Design review of a minibinder against PTS transporter subunit EIIB

The target was PTS transporter subunit EIIB from Glaesserella parasuis, possibly a single domain of it.

Target sequence: MAPKIITALGGAENIEYLDFCLTRLRVQLKSKDKIDRKGLKAFGAAEVVQIVENNVHVIFGTKSESYANAINAILKKYLECLN

Starting binder sequence: MSLKDIKKEVKKGVKELEKKKDEFPTIYKAAKEALDVVDAVENGEDEEEVKKMRVEVMKKLAKGDGREAQMEFADLLMNLKMKLADVAKILKSQ

In silico complex, binder last:
């Protein structure tokens, strides 16, 4: 699931920061225009909420922590590969 | 994970993308270039040249053929990128 969510957020290079709370992913993007909102909803997001500019929350509910942990593990490995 | 295991996984990705090479030529070529990176490491090629190859292939896998290709092959493309990261770790452990 994490690779599909990353892709729907515009790819790893589009994600500046991602964490979670009990109900959602909280994502800072380089460009919100690269989001596949229909894809995120197909993957189980109840809603995609734009907060300010390129800050977006994705409402996954109780899966938010597990998704955030898996996504951040991938993002870390991706950035390490580029060095 | 061994270099042989990495090569097998990359070859699997190339075969899957070959089915769509006319539709998504950039990610197909990038997957073949990922195999070239593995071969370059096996042949003891210069570490800085291998890094340049790896970074360029990484970029093509991340963006190639636009949103449709990236979504259709999201899991496959992520696996290929992670195999390139595994290659980088092997080089640093040598």
């Amino acid at each position: 699931m994490a690779p599909k969510i990353i892709t729907a957020l515009g790819g790893a290079e589009n994600i500046e920061y991602l964490d979670f709370c009990l109900t959602r992913l909280r994502v800072q993007l380089k460009s919100k225009d690269k989001i596949d909102r229909k894809g995120l909803k197909a993957f189980g997001a109840a809603e995609v909420v734009q907060i300010v500019e390129n800050n977006v929350h994705v409402i996954f509910g109780t899966k938010s922590e597990s998704y955030a942990n898996a996504i951040n593990a991938i993002l870390k490995k991706y950035l390490e590969c580029l060095n | 994970m061994s270099l042989k295991d990495i090569k097998k996984e990359v070859k699997k990705g190339v075969k899957e993308l070959e089915k769509k090479k006319d539709e998504f030529p950039t990610i197909y070529k990038a997957a073949k270039e990922a195999l070239d990176v593995v071969d370059a490491v096996e042949n003891g090629e210069d570490e800085e040249e291998v890094k340049k190859m790896r970074v360029e292939v990484m970029k093509k896998l991340a963006k190639g053929d636009g949103r449709e290709a990236q979504m259709e092959f999201a899991d496959l493309l992520m696996n290929l990128k992670m195999k390139l990261a595994d290659v980088a770790k092997i080089l640093k452990s040598q």

Nothing here was measured; every structure and every effect on binding is a computed prediction.

Variant 1. The binder received M to I at position 78 and M to I at position 82, both in helix 4. M78 had rested against target P3, I6 and I74, and M82 against target I74, K77 and Y78. It would seem that the pair left predicted affinity lower, and the starting design remained the running best. No reliable bound arrangement emerged. Isoleucine is hydrophobic too, but it is shorter than methionine and branches beside the backbone, so it may have fitted this surface poorly at either position.

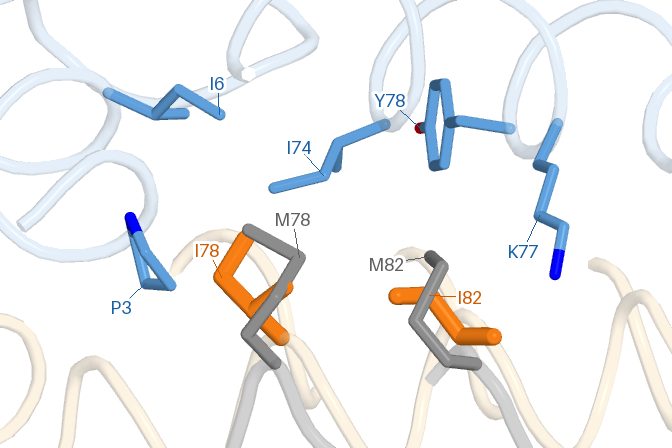
M to I at binder positions 78 and 82 near target P3, I6, I74, K77 and Y78, with old side chains gray, new ones orange and target residues blue. The close-ups each come from a single predicted structure, whose polar contacts are dashed; the description keeps to bonds found in a majority of the models.

Variant 2. The mutation was A to K at position 88, in binder helix 4, where alanine had made no lasting contact with the target. Tighter binding was computed, and this became the running best. K88 lay against target E80 and C81 and hydrogen-bonded to the backbone of E80, while binder V55 gained contact with target L82. The long, positive side chain probably suited the end of the target's last helix, where backbone carbonyls are left exposed.

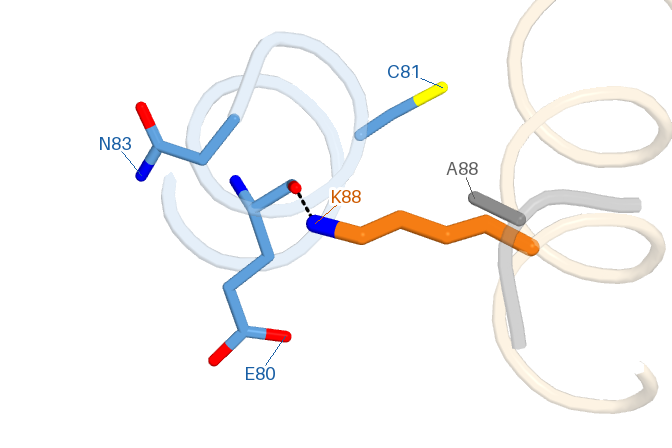
A to K at binder position 88, with target E80, C81 and N83.

Variant 3. This combined V to P at position 55, in binder helix 3, with R to K at position 67, in helix 4. V55 had touched target L82, and R67 had only grazed target K34, I35 and D36. The combination appeared highly detrimental to predicted binding and was dropped. The complex could not be modelled with confidence. Proline, which disrupts a helix's backbone hydrogen bonding, was the likelier cause, though it was not tested alone.

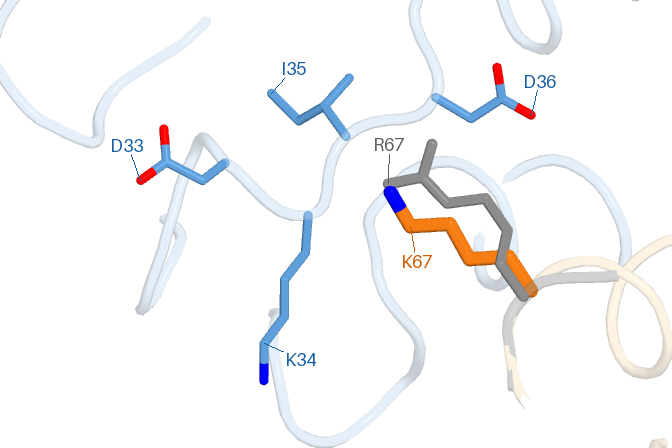
R to K at binder position 67, overlaid on the earlier design's pose, with target D33, K34, I35 and D36.

Variant 4. The binder took K to N at position 15, M to Q at position 71 and M to K at position 82. K15, in helix 1, had no regular target partner. M71 had sat against target T7, A8 and F43, and M82 against target I74, K77 and Y78. Once evaluated, this binder was predicted to bind much more weakly than the running best, and it was set aside. It found no dependable placement on the target. Polar groups at the methionine sites plausibly cost hydrophobic contact, and K82 may also have repelled target K77.

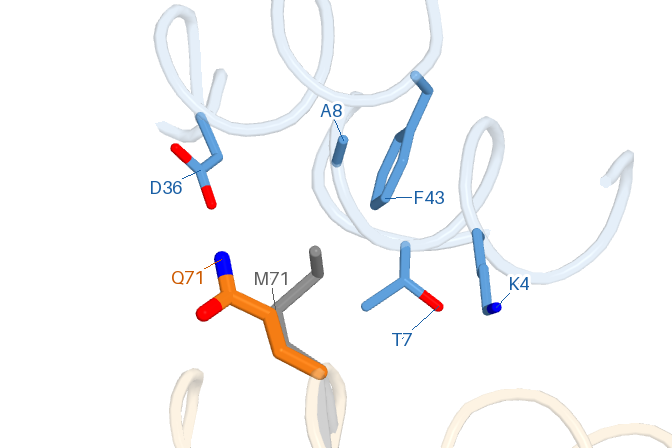
M to Q at binder position 71, overlaid on the earlier design's pose, with target K4, T7, A8, D36 and F43.

Variant 5. The mutation was K to V at position 63, in binder helix 3, where lysine had leaned against target E13. In this variant the binder's modelled hold on the target was weaker, so K63 stayed. Valine scarcely reached E13. A short, uncharged side chain was presumably a poorer neighbor for the glutamate than a long, positive one.

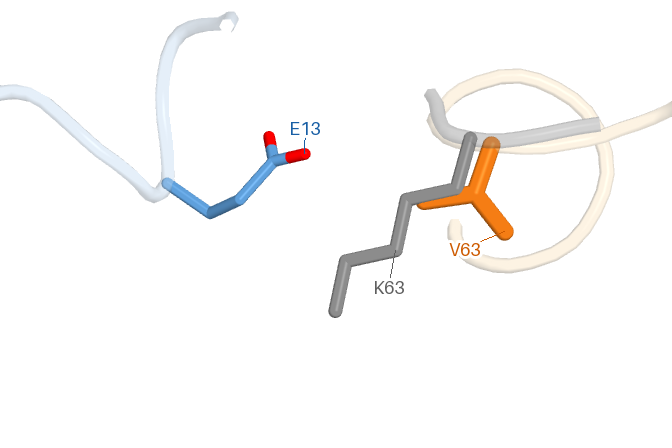
K to V at binder position 63, with target E13.

Variant 6. This made V to I at position 55, R to Y at position 67 and K to M at position 81. Binder V55 had contacted target L82, R67 had skimmed target K34, I35 and D36, and K81, in helix 4, had lain against target Y78. It would seem that the set left predicted affinity far higher, and it became the running best. Y67 settled against target T7 and D36 and hydrogen-bonded to D36, while I55 and M81 kept their predecessors' partners. Binder R54 gained a hydrogen bond to the backbone of target N83, and binder M71 and A74 reached target K4 and P3, respectively, although K88 left target C81. Tyrosine offered both a ring and a hydroxyl, and methionine a nonpolar neighbor for Y78, but this variant alone could not divide the credit.

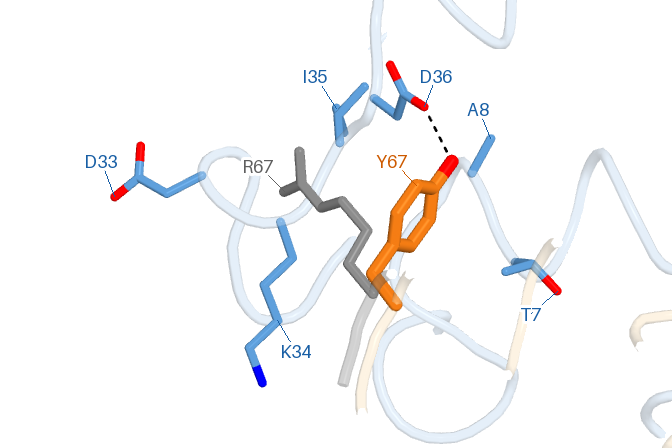
R to Y at binder position 67, with target T7, A8, D33, K34, I35 and D36.

Variant 7. Binder helix 3 received I to T at position 55 and A to D at position 62. I55 had rested on target L82, and A62 had brushed target Y78. Much weaker binding was computed, and neither mutation was kept. T55 lost L82. D62 touched and hydrogen-bonded to Y78 but brought its negative charge close to target E13. Binder R54 lost its bond to target N83, while K88 regained target C81. Charge repulsion and lost hydrophobic contact may together have outweighed the new hydrogen bond.

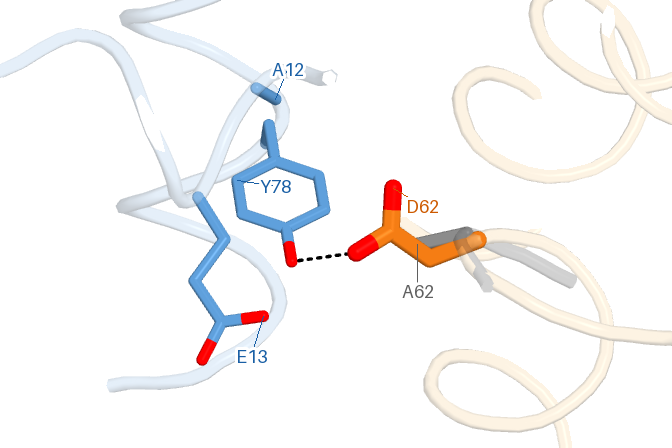
A to D at binder position 62, with target A12, E13 and Y78.

Variant 8. The mutation was M to F at position 78, where the binder's methionine had contacted target P3, I6 and I74. It appeared beneficial to predicted binding and joined the running best. F78 kept those partners and also reached target A12. The broad aromatic ring probably covered this nonpolar patch more fully than methionine's slender chain.

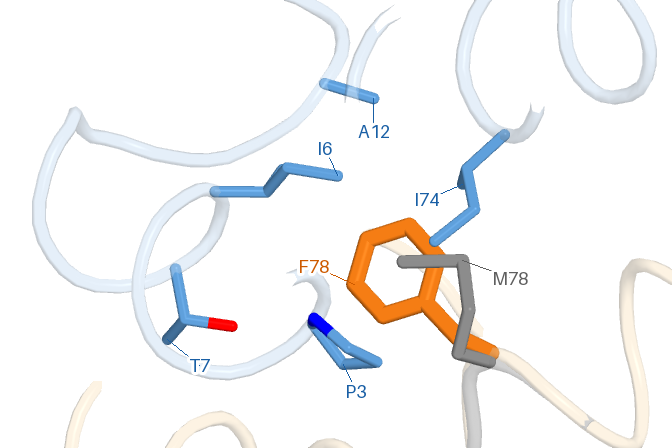
M to F at binder position 78, with target P3, I6, T7, A12 and I74.

Variant 9. The mutation was K to Y at position 59, in binder helix 3, where lysine had no persistent target contact. On evaluation, this binder was predicted to bind about as strongly as the running best, which therefore stood. Y59 met target L82, but binder K63 lost the salt bridge it had by then formed with target E13. The gain and loss may have cancelled.

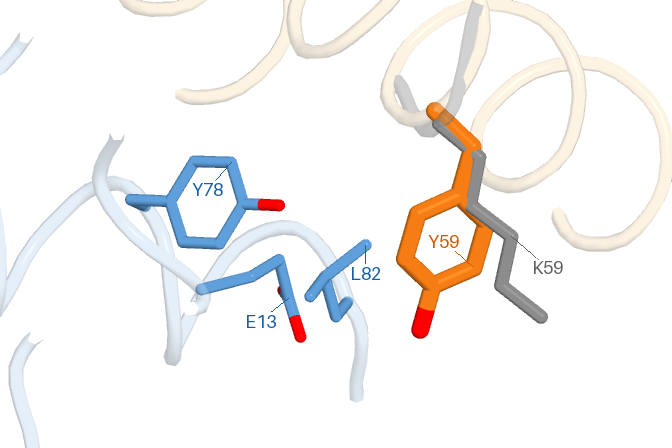
K to Y at binder position 59, with target E13, Y78 and L82.

Variant 10. The mutation was L to Y at position 84, in binder helix 4, where leucine had only glanced off target C81. The modelled hold on the target was weaker in this variant, and L84 was retained. Y84 found no stable partner. Binder M82 gained a backbone hydrogen bond to target K77, but K63 no longer lay against target E13, and F78 lost target A12. The bulkier ring may have shifted the binder while adding no contact of its own.

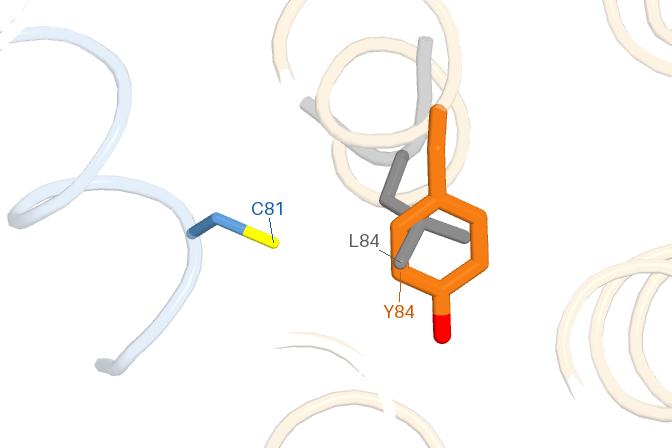
L to Y at binder position 84, with target C81.

Variant 11. The mutation was Y to R at position 67, restoring the binder's original residue. Y67 had contacted target T7 and D36, with a hydrogen bond to D36. It would seem that the reversal left predicted affinity lower, so tyrosine stayed. R67 touched D36 and hydrogen-bonded to the backbone of target K34 and I35, but it missed T7, and binder M71 lost target K4. This supported a share for Y67 in the gain of variant 6, perhaps because its ring spanned the gap between the target's first helix and the D36 loop.

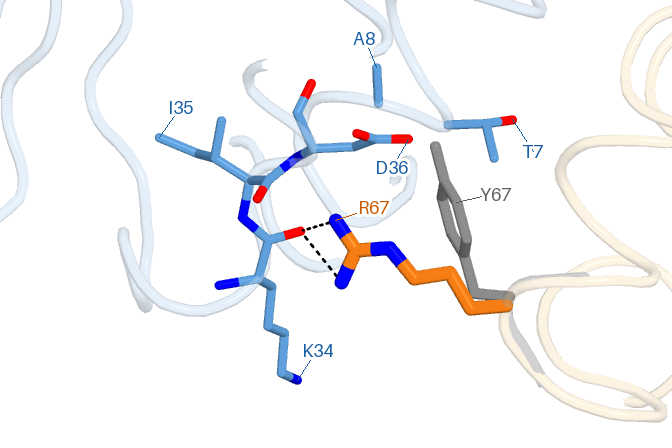
Y to R at binder position 67, with target T7, A8, K34, I35 and D36.

Variant 12. The mutation was I to V at position 55, another return to the starting binder, where isoleucine had touched target L82. Essentially unaltered binding was computed, and the running best kept I55. Valine reached L82 as well. Either hydrophobic residue seemed adequate, suggesting that this position had contributed little to variant 6.

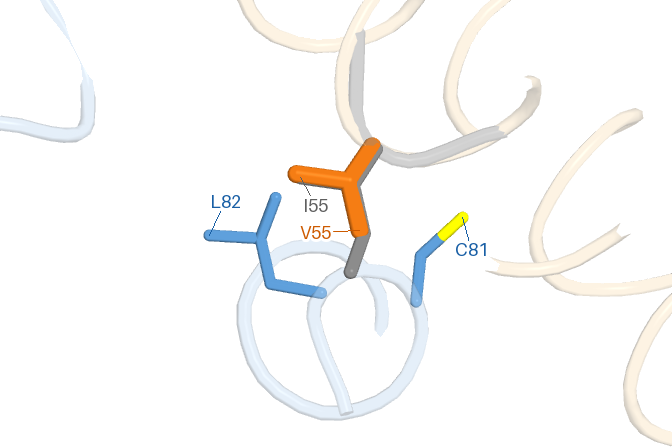
I to V at binder position 55, with target C81 and L82.

Variant 13. The mutation was R to E at position 54, in binder helix 3. R54 had lain against target C81 and hydrogen-bonded to the backbone of C81 and N83. The charge reversal appeared severely detrimental to predicted binding and was discarded. E54 still touched C81 but made neither bond. Binder K88 picked up contact and a backbone hydrogen bond with C81, yet binder K51, F78 and A85 lost contact with target N83, A12 and C81, respectively. Glutamate cannot donate hydrogen bonds to carbonyls, and it was probably repelled by the negative end of the target helix and the nearby chain terminus.

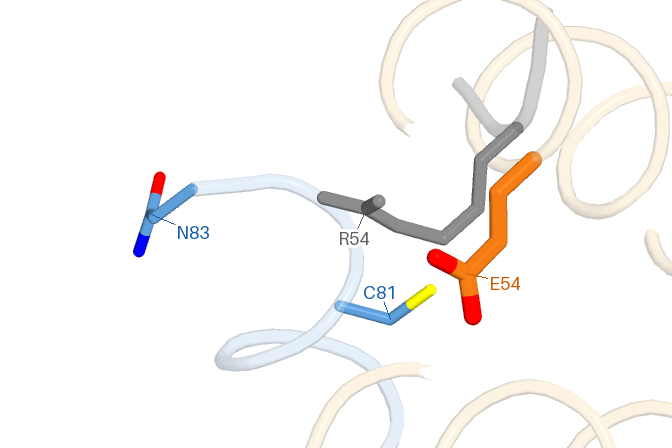
R to E at binder position 54, with target C81 and N83.

Variant 14. The binder took K to E at position 63, Y to K at position 67 and F to Q at position 78. K63 had formed a salt bridge with target E13, Y67 had engaged target T7 and D36, and F78 had covered target P3, I6, A12 and I74. When evaluated, this binder was predicted to bind far more weakly than the running best, and it went no further. E63 put like charge beside E13. K67 made a salt bridge with D36 but lost T7, and Q78 retained only P3 and I74. Binder M58 also lost target L82, and M82 lost target I74 and Y78. Repulsion and reduced nonpolar contact probably both mattered, and the new salt bridge did not compensate.

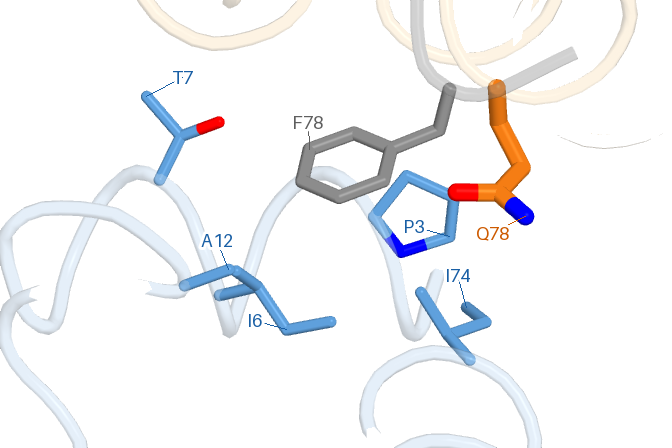
F to Q at binder position 78, with target P3, I6, T7, A12 and I74.

Variant 15. This made V to A at position 57, in binder helix 3, and V to A at position 87, in helix 4. Neither valine had been in sustained contact with the target. The binder's modelled hold was stronger in this variant, which became the running best. Neither alanine engaged the target, and binder A62 loosened its contact with target Y78, so the contacts did not explain the gain. Alanine favors helices more than valine does and may have steadied the binder.

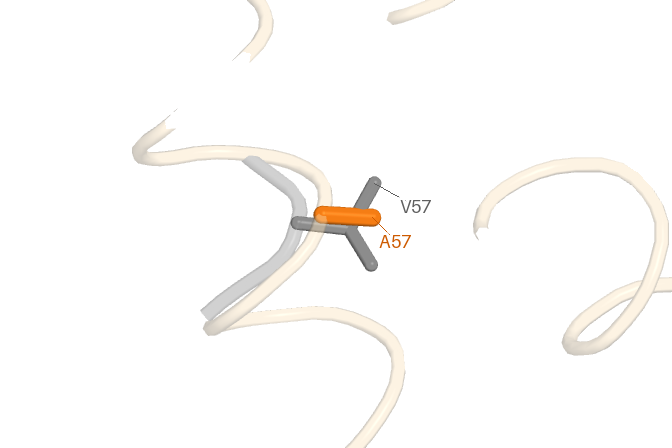
V to A at binder position 57, with no target residue near enough to be drawn.

Variant 16. The mutations were M to Y at position 58, A to M at position 62 and M to W at position 82. Binder M58, in helix 3, had contacted target Y78, C81 and L82, A62 had grazed target Y78, and M82 had touched target I74 and K77. It would seem that the set left predicted affinity lower, and it was not adopted. Y58 kept the old partners and hydrogen-bonded to the backbone of Y78, M62 lay against Y78, and W82 added target A73. Binder M81 gained target K77 and C81, and L84 gained C81. However, binder K51 and R54 lost their links to target N83, and I55 lost target L82. The added bulk may have pried helix 3 from the target's tail.

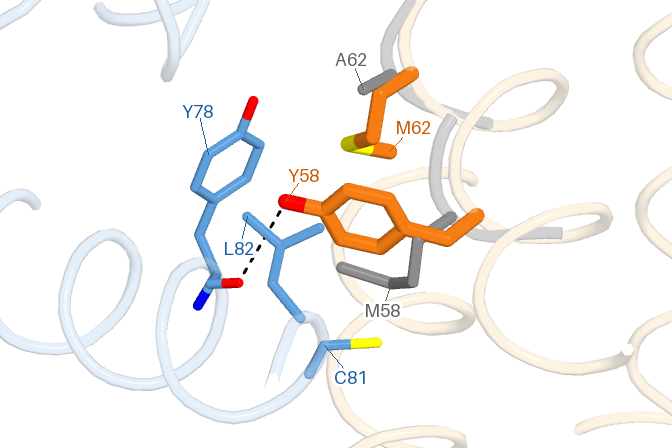
M to Y at binder position 58 and A to M at position 62, with target Y78, C81 and L82.

Variant 17. Binder helix 4 received D to F at position 75 and M to N at position 82. D75 had been only marginally in touch with target P3 and K4, while M82 had rested on target I74 and K77. Weaker binding was computed, leaving the running best in place. F75 lay against P3 and K4, and N82 hydrogen-bonded to K77 but lost I74. Binder A62 regained target Y78, while A85 lost target C81. Giving up hydrophobic contact with I74, or the negative charge near K4, may have cost more than the new contacts returned.

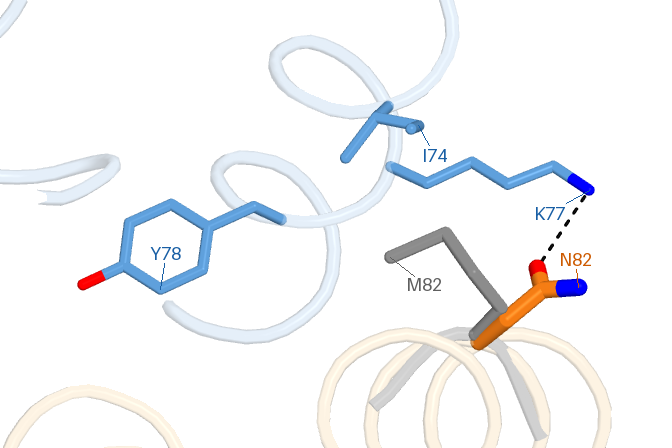
M to N at binder position 82, with target I74, K77 and Y78.

Variant 18. Binder helix 4 took M to L at position 71, A to S at position 74 and D to E at position 75. M71 had contacted target K4, T7, A8 and F43, A74 had touched target P3 and K4, and D75 had brushed that same pair. The combination appeared detrimental to predicted binding and was not carried forward. L71 lost A8, S74 lost K4, E75 only skimmed P3, and binder I55 lost target L82. Though conservative, the mutations probably loosened the fit against the target's first helix.

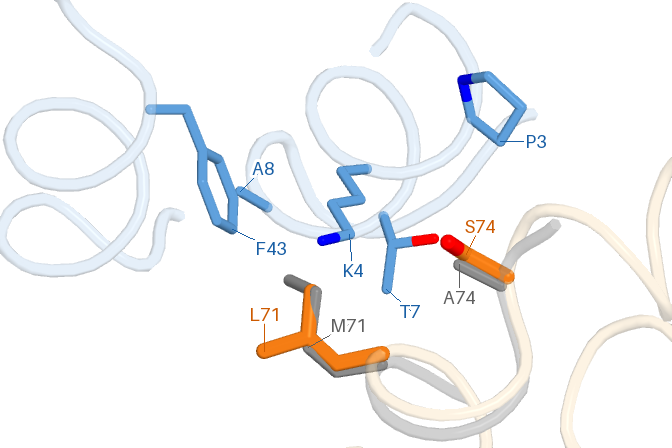
M to L at binder position 71 and A to S at position 74, with target P3, K4, T7, A8 and F43.

The best design overall was variant 15, which had a confidently modelled interface and was predicted to bind far better than the start. It carried V to I at position 55, V to A at 57, R to Y at 67, M to F at 78, K to M at 81, V to A at 87 and A to K at 88.

Final binder sequence: MSLKDIKKEVKKGVKELEKKKDEFPTIYKAAKEALDVVDAVENGEDEEEVKKMRIEAMKKLAKGDGYEAQMEFADLLFNLMMKLADAKKILKSQ

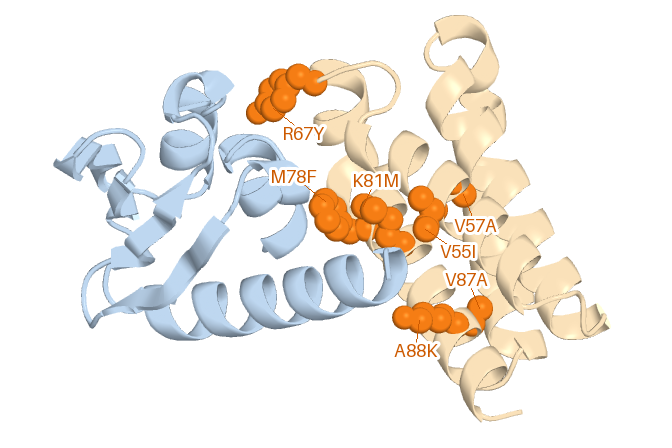
The whole final complex, with the target pale blue, the binder pale orange and side chains that differ from the start as orange spheres.

For this target, the predictions favored a hydrophobic center on binder helices 3 and 4, flanked by positive charges. Single mutations supported F78 on the target patch of P3, I6, A12 and I74, and Y67 against target T7 and D36. They also supported long, positive side chains at the edges: binder R54 and K88 at the backbone of the target's C-terminal end, and K63 beside target E13. Either I or V served at binder position 55, against target L82.

The predictions also favored keeping binder M58 and M81 against target Y78, M71 and A74 against the target's first helix, M82 against target I74 and K77, and alanine at positions 57 and 87, although these were changed only in combinations. Binder K51, A85 and D86, the last forming a salt bridge with target K77, contributed contacts but were never varied.

The predictions disfavored negative charge at binder position 54 and tyrosine at 84. Less certainly, because other mutations came with them, they disfavored acidic residues at 62 and 63 near target E13, proline at 55, polar residues at 55, 71, 78 and 82, and added bulk at 58, 62 and 82 together. New contacts brought no predicted gain in the variants that gave up established ones to make them.